Scientist: The surface this nanobody covers is a pocket lined with aromatic side chains, beside a loop bearing prolines and charged residues. It belongs to a fungal peptidylprolyl isomerase.

The target sequence is: MASSLALLCRIHPFFIKLQYSVIGYYIQSEPKTLPGGVVIEDKTVGSGSAAKSGKKIGMRYIGRLKNGKVFDSNTKGKPFFFTLGKGEVIKGWDEGIQGMLVGGERVLTIPAAKGYGKRGAPPDIPPNAELTFEVKLVEVK

The starting nanobody, numbered sequentially and not by an antibody scheme, is: QVQLQESGGGLVQAGGSLRLSCAASGSVDSRSPMGWYRQAPGKQREFVAISRGDTTYIAGSVKGRFTISRDNAKNTVYLQMNSLEPEDTAVYYCNVRVHLPEYWGQGTQVTVSA

Here is the predicted structure of the unmutated complex.
């Protein structure tokens, strides 16, 4: 048997998982799955004011379909402002942005039930679409 | 945040024409997809036409008969419906998506008599 792959065959399911976690990119942030299935992953942790329900916040974002196609974005000009936790945006945003600090950057992976559901939002968003957002919190008022 | 005011529905004979209008209040720009859906009795709401930027999208069932146009200065979208058939009878709903949230009008009835 070849080198380190032979070690995998010995006690492979358990030790493979453990070895991968130890050697892998544990210095990178790990994705967290929220209740309801939204997955969040901090790419940059901010240092300013916190986004929490009831606050008016300003966001930059890029929204993508599972195939990578961008369906909406706000990367320059006036930030997108809304009041968090009030249903002014899709549920995946109201849930996934909680606790971000100003300057922070986060990836949200949003199941269809927390996005546009079975209907979708033609022409850009098909039925049952999983959505991925790269978001940056630029302001909390 | 966004309110939609629809007009132009009514009763028309088959082969006739109607023009629907929908004016949006609030912050809506040309990149916000804006257009029309319809719901016939006993059926699910279906896509009719959407305008976004310089691009229009039209459902295959009405292509060639319906035309969507948009006046960005007035935040208004129009649906020109020609060669109307009884199967076009439905409540027509205006829709706009401003970034993430969607807004719907109350609907306007279009009835096409044989």
């Amino acid at each position: 048997m070849a080198s380190s792959l032979a070690l995998l065959c010995r006690i492979h399911p358990f030790f493979i998982k453990l070895q991968y976690s130890v050697i892998g990119y544990y210095i990178q942030s790990e994705p967290k799955t929220l209740p309801g299935g939204v997955v969040i992953e901090d790419k940059t942790v901010g240092s300013g004011s916190a986004a929490k329900s009831g606050k008016k916040i300003g966001m930059r974002y890029i929204g993508r379909l599972k195939n990578g196609k961008v369906f909406d974005s706000n990367t320059k000009g006036k930030p997108f402002f809304f009041t968090l936790g009030k249903g002014e945006v899709i549920k995946g945003w109201d849930e996934g942005i909680q606790g971000m600090l100003v300057g922070g950057e986060r990836v949200l992976t949003i199941p269809a039930a927390k996005g546009y559901g079975k209907r979708g939002a033609p022409p850009d968003i098909p039925p049952n679409a999983e959505l991925t957002f790269e978001v940056k919190l630029v302001e909390v008022k | 945040q966004v309110q939609l005011q629809e007009s132009g529905g009514g009763l028309v004979q088959a082969g006739g024409s109607l023009r629907l209008s929908c004016a949006a209040s609030g912050s809506v720009d040309s990149r916000s997809p804006m257009g029309w859906y319809r719901q016939a009795p006993g059926k699910q709401r279906e896509f009719v036409a959407i305008s976004r930027g310089d691009t229009t999208y039209i459902a295959g069932s009405v292509k060639g008969r319906f035309t969507i146009s948009r006046d960005n200065a007035k935040n208004t979208v129009y649906l020109q419906m020609n060669s109307l058939e009884p199967e076009d009878t439905a409540v027509y709903y205006c829709n706009v998506r401003v970034h993430l949230p969607e807004y719907w009008g109350q609907g306007t009835q279009v009835t096409v008599s044989a």

Colleague: Every structure and effect on binding discussed here comes from computation, not experiment. Each step is compared with the baseline, the best design so far.

Scientist: Take I50F with R97Y. The binder's framework Ile50 grazes target Pro122 and Pro123, while its CDR3 Arg97 forms salt bridges with target Asp72 and Asp124 and rests against Tyr116. Does the pair weaken or strengthen the grip?

Colleague: It weakens the predicted grip, and no reliable pose emerges. Losing the charge between two aspartates may matter, but neither replacement is isolated.

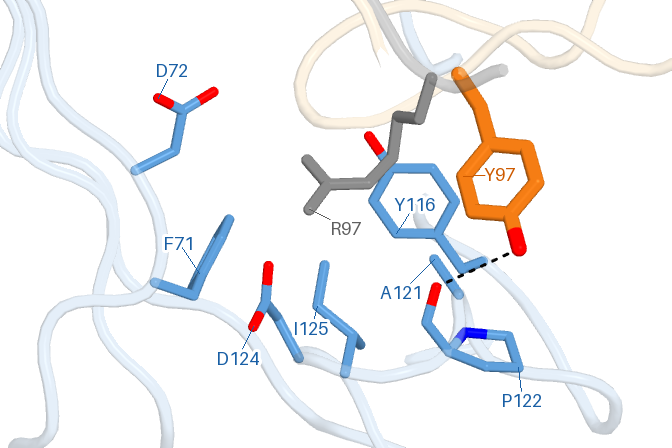
R97Y is shown with the old side chain gray, the new one orange and target residues blue, including Asp72, Tyr116 and Asp124. Dashes in these pictures mark polar contacts in a single prediction; the description keeps to bonds found in a majority of the models.

Scientist: Binder Leu100 sits against target Val89, Ile90, Trp93 and Phe133, with a backbone hydrogen bond to Tyr116. Does L100N, with R97G removing the bridging arginine, reduce the hold?

Colleague: Yes, the predicted hold is reduced, and the placement is uncertain. Asparagine probably suits the greasy pocket poorly, and glycine cannot form salt bridges.

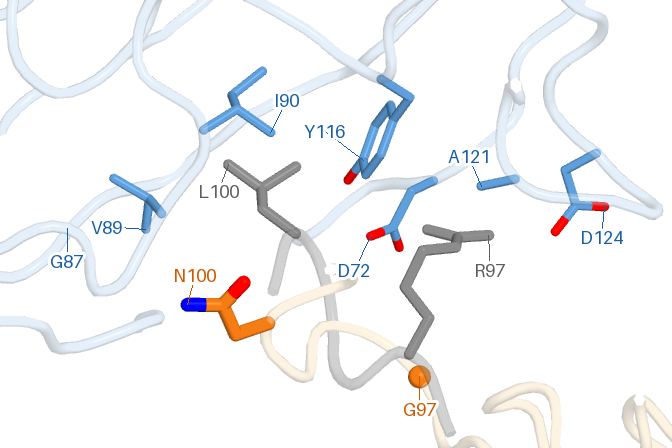
L100N and R97G are laid onto the earlier design's pose, near target Asp72, Val89, Ile90 and Asp124.

Scientist: Binder Glu102 lies against target Tyr116 and pairs with Arg119. With E102D, plus I50Y beside the target's prolines, does the binder hold as well as before?

Colleague: No, it is predicted to hold less well, with no dependable pose. Aspartate may be too short, or tyrosine too bulky.

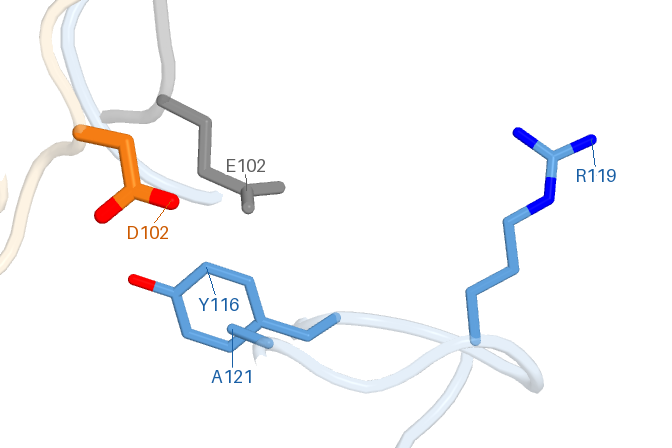
E102D is shown with target Tyr116, Arg119 and Ala121.

Scientist: Binder Tyr57 leans on target Pro123, and binder Pro101 brushes target Glu88. What do Y57S and P101M do to the strength of the complex?

Colleague: They weaken the modelled complex. Losing the ring against the proline could contribute, but the pose is too uncertain to tell.

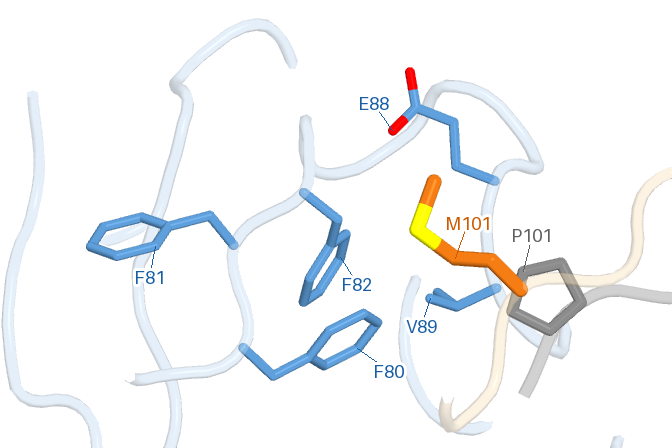
P101M is shown with target Phe80, Phe82, Glu88 and Val89.

Scientist: L100V and P101A change the binder's pocket leucine and its proline near target Glu88. Is the grip weaker or stronger?

Colleague: It is predicted to be far stronger, and this becomes the baseline. Binder Val100 nestles against target Phe80, Val89, Trp93 and Phe133 and forms a backbone-to-backbone hydrogen bond with Ile90. Binder His99 gains contact with target Asn74, though binder Arg97 loses its bridge to target Asp72. The two replacements may together let CDR3 settle more comfortably.

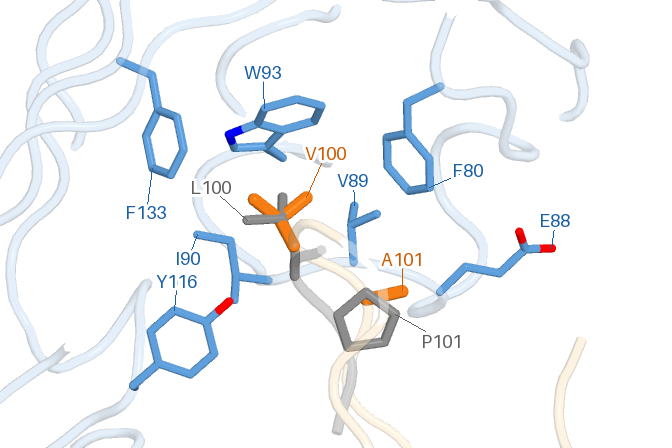
L100V and P101A are shown with target Phe80, Val89, Ile90 and Trp93.

Scientist: Binder Arg97 now touches target Tyr116 and Ala121 and pairs with Asp124. Does R97K reduce the hold?

Colleague: Yes, the predicted hold drops sharply. Lysine keeps only target Ala121, and binder His99 loses target Asn74. Charge alone seems insufficient; arginine's reach and flat, branched tip probably matter.

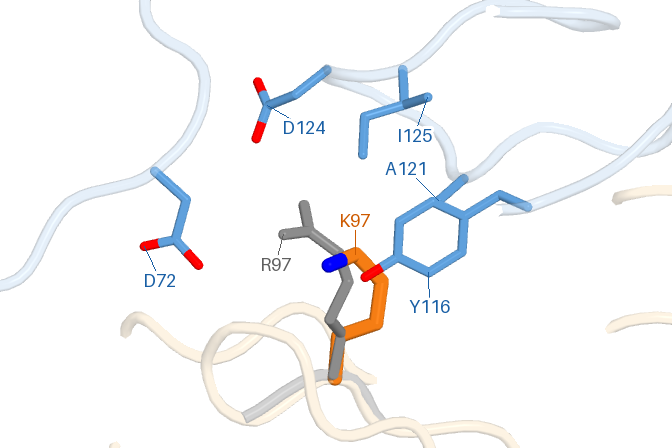
R97K is shown with target Tyr116, Ala121 and Asp124.

Scientist: With I50F beside the target's prolines and V100I in its pocket, does the binder hold as well?

Colleague: No, less well in the prediction. Binder Phe50 only skims target Pro122. Binder Ile100 touches more of the pocket, but trades the backbone bond with target Ile90 for one to Tyr116. Extra bulk at either position could be responsible.

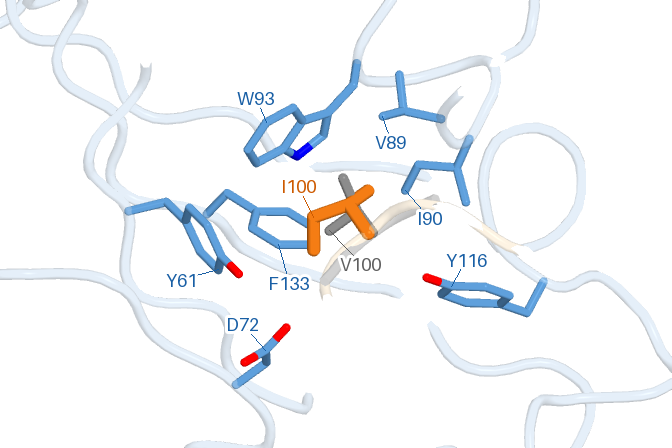
V100I is shown with target Tyr61, Ile90, Trp93 and Tyr116.

Scientist: Binder His99 hydrogen-bonds to target Tyr61 and lies against it, Asn74 and Phe80. What does H99G do to the complex's strength?

Colleague: Nothing notable is predicted, so the baseline stays. Glycine makes only faint contacts. Binder Val100 gains packing with target Tyr61 and Ile90 while losing its backbone bond, so repacking may offset the losses.

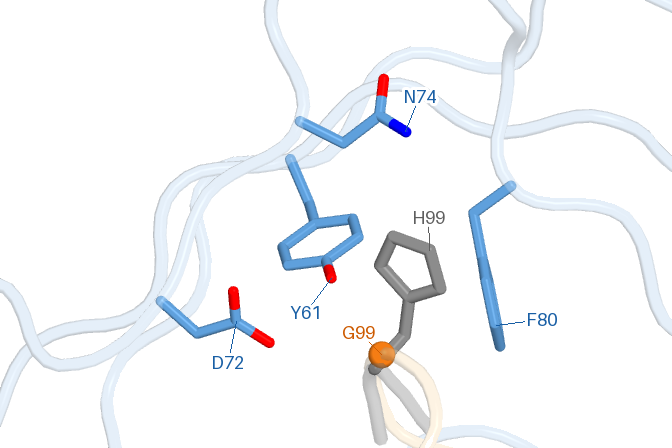
H99G is shown with target Tyr61, Asn74 and Phe80.

Scientist: Binder Ala101 lightly touches target Phe80, Glu88 and Val89. Does A101M, combined with H99G, weaken or strengthen the grip?

Colleague: It weakens the computed grip, although methionine presses against all three and target Phe82, with glycine again scarcely engaged. Since H99G alone changes little, methionine seems responsible in this pairing, but the contacts don't show why.

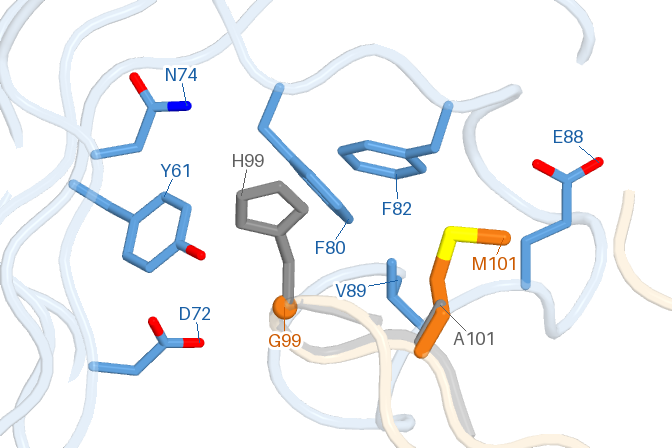
H99G and A101M are shown with target Tyr61, Phe80, Phe82 and Glu88.

Scientist: Does H99W, replacing the histidine bonded to target Tyr61, reduce the hold?

Colleague: Yes, the modelled hold is reduced. Tryptophan covers target Tyr61, Ser73, Asn74 and Phe80 without that hydrogen bond. Binder Val100 changes contacts just as with H99G alone, so the larger ring is a likelier culprit than the lost bonds.

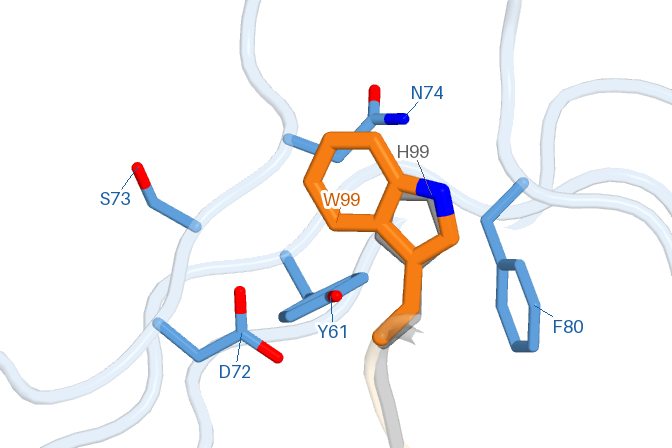
H99W is shown with target Tyr61, Ser73, Asn74 and Phe80.

Scientist: Binder Tyr103 just reaches target Glu88. Does the Y103F variant hold as well as before?

Colleague: Yes, about as well by prediction, and the baseline stays. Phenylalanine makes no lasting target contact, suggesting that the hydroxyl contributes little.

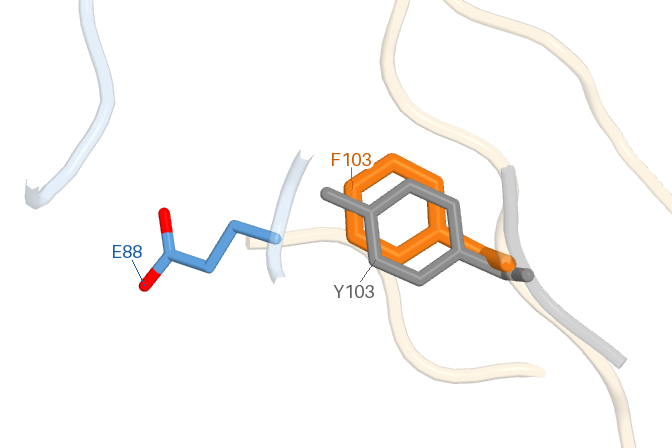
Y103F is shown with target Glu88.

Scientist: E102Y replaces the glutamate that meets target Tyr116 and Arg119. What does it do to the complex?

Colleague: It greatly weakens predicted binding. Tyrosine keeps target Tyr116 but loses the salt bridge, and binder Arg45 now lies close to target Arg119. Those like charges probably repel, and binder Arg97 regaining target Asp72 does not compensate.

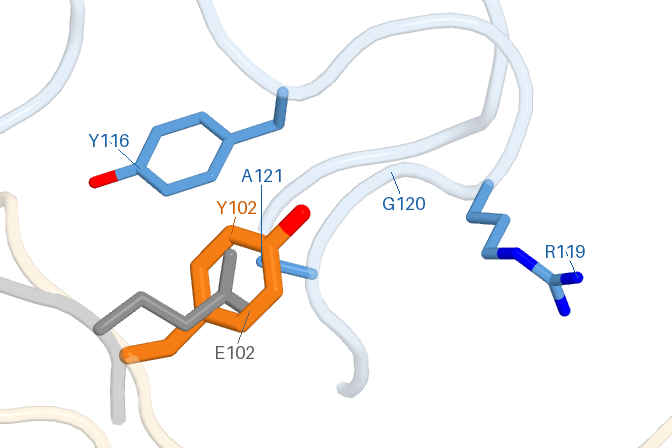
E102Y is shown with target Tyr116 and Arg119.

Scientist: R97I removes a partner of target Asp124, and A101W replaces the alanine near target Phe80. Do they weaken or strengthen the grip?

Colleague: The predicted grip is far weaker, with no trustworthy pose. A lost salt bridge and crowding at the pocket's rim are both plausible causes.

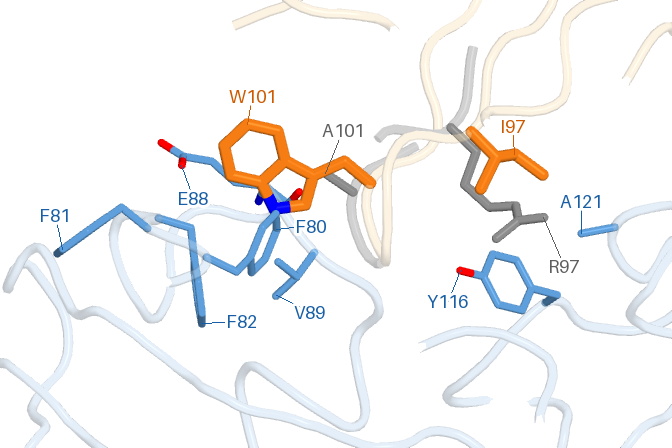
R97I and A101W are shown with target Phe80, Glu88, Tyr116 and Ala121.

Scientist: Does A101H alone, at that lightly touching alanine, reduce the hold?

Colleague: Yes, the computed hold falls. Histidine lies against target Glu88 and Val89 and hydrogen-bonds to their backbones, while binder His99 loses target Asn74. Fitting a larger residue here may disturb the rest of CDR3.

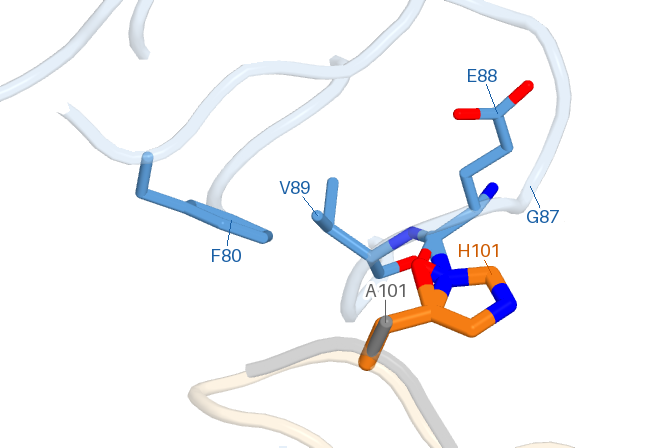
A101H is shown with target Phe80, Glu88 and Val89.

Scientist: In the binder's CDR2, Arg52 forms a salt bridge with target Asp124. Does the R52K variant hold as well?

Colleague: Yes, and it is predicted to hold even better, becoming the baseline. Lysine keeps the bridge and adds packing against target Pro123, so its slimmer chain may fit this loop better. Binder Tyr37 also gains a hydrogen bond to target Arg119, though that appears in some unimproved variants too.

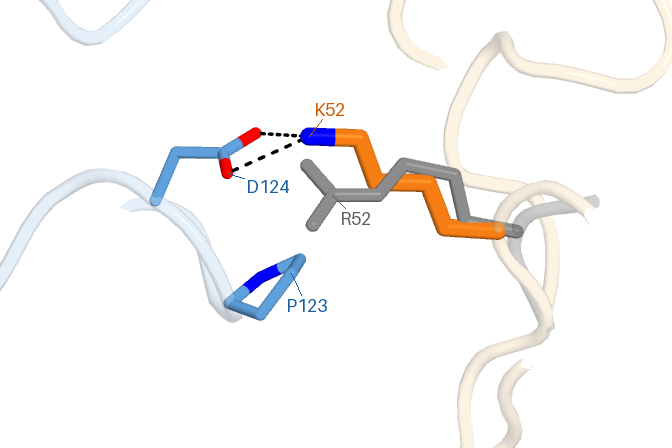
R52K is shown with target Pro123 and Asp124.

Scientist: Ser30, in the binder's CDR1, has no stable target contact. What does S30D do to the complex's strength?

Colleague: Nothing notable in the prediction, so it is not kept. Binder Lys52 gains packing against target Asp124, but the new aspartate probably lies too far from the target to matter.

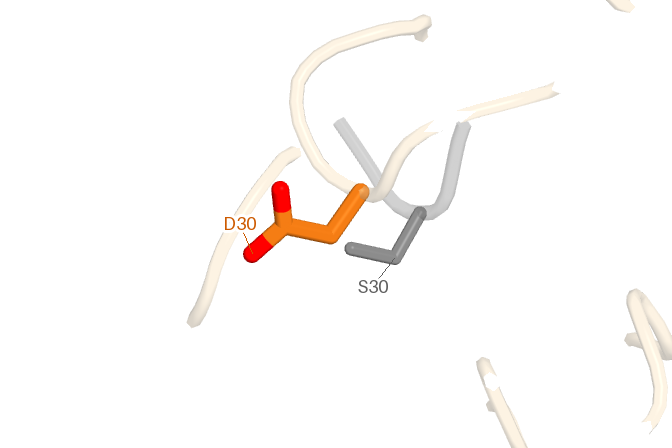
S30D is shown with no target residue close enough to draw.

Scientist: Which design is best overall?

Colleague: The one carrying R52K, L100V and P101A. Its predicted binding is far better than the starting design's, with moderate confidence in the modelled interface.

Its sequence is: QVQLQESGGGLVQAGGSLRLSCAASGSVDSRSPMGWYRQAPGKQREFVAISKGDTTYIAGSVKGRFTISRDNAKNTVYLQMNSLEPEDTAVYYCNVRVHVAEYWGQGTQVTVSA

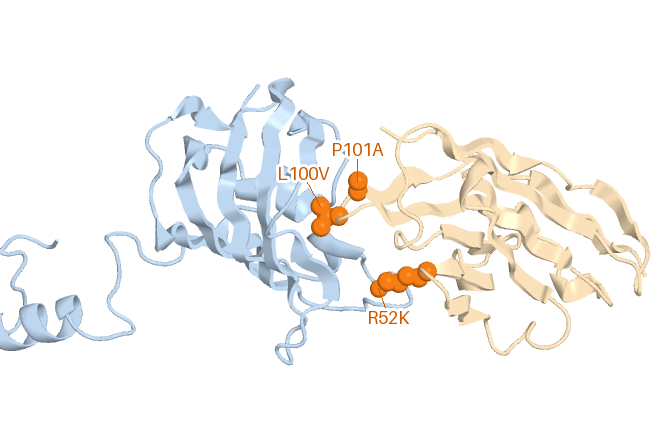
The whole final complex shows the target pale blue and the binder pale orange, with the R52K, L100V and P101A side chains as orange spheres.

Scientist: What does this target want from a binder?

Colleague: The predictions favor a compact hydrophobic residue at binder position 100, against target Val89, Trp93 and Phe133, with a small neighbor at 101. Valine and alanine earn that credit together. They also favor matched charges along the target's loop: binder Arg97 and Lys52 facing target Asp124, and binder Glu102 facing target Arg119.

Around these, binder Pro33, Phe47 and Tyr57 cover the target's prolines, while binder Tyr37 and Trp104 meet target Arg119, though no step isolates their contributions. Binder positions 30 and 103 tolerate the replacements tried, and 99 tolerates glycine.

The predictions disfavor replacing binder Arg97, even with lysine, losing the acid at 102, or adding bulk at 99 or 101. Aromatics at 50 appear only in poorer pairs, so their own effect is unresolved. More contacts do not reliably mean better predicted binding here.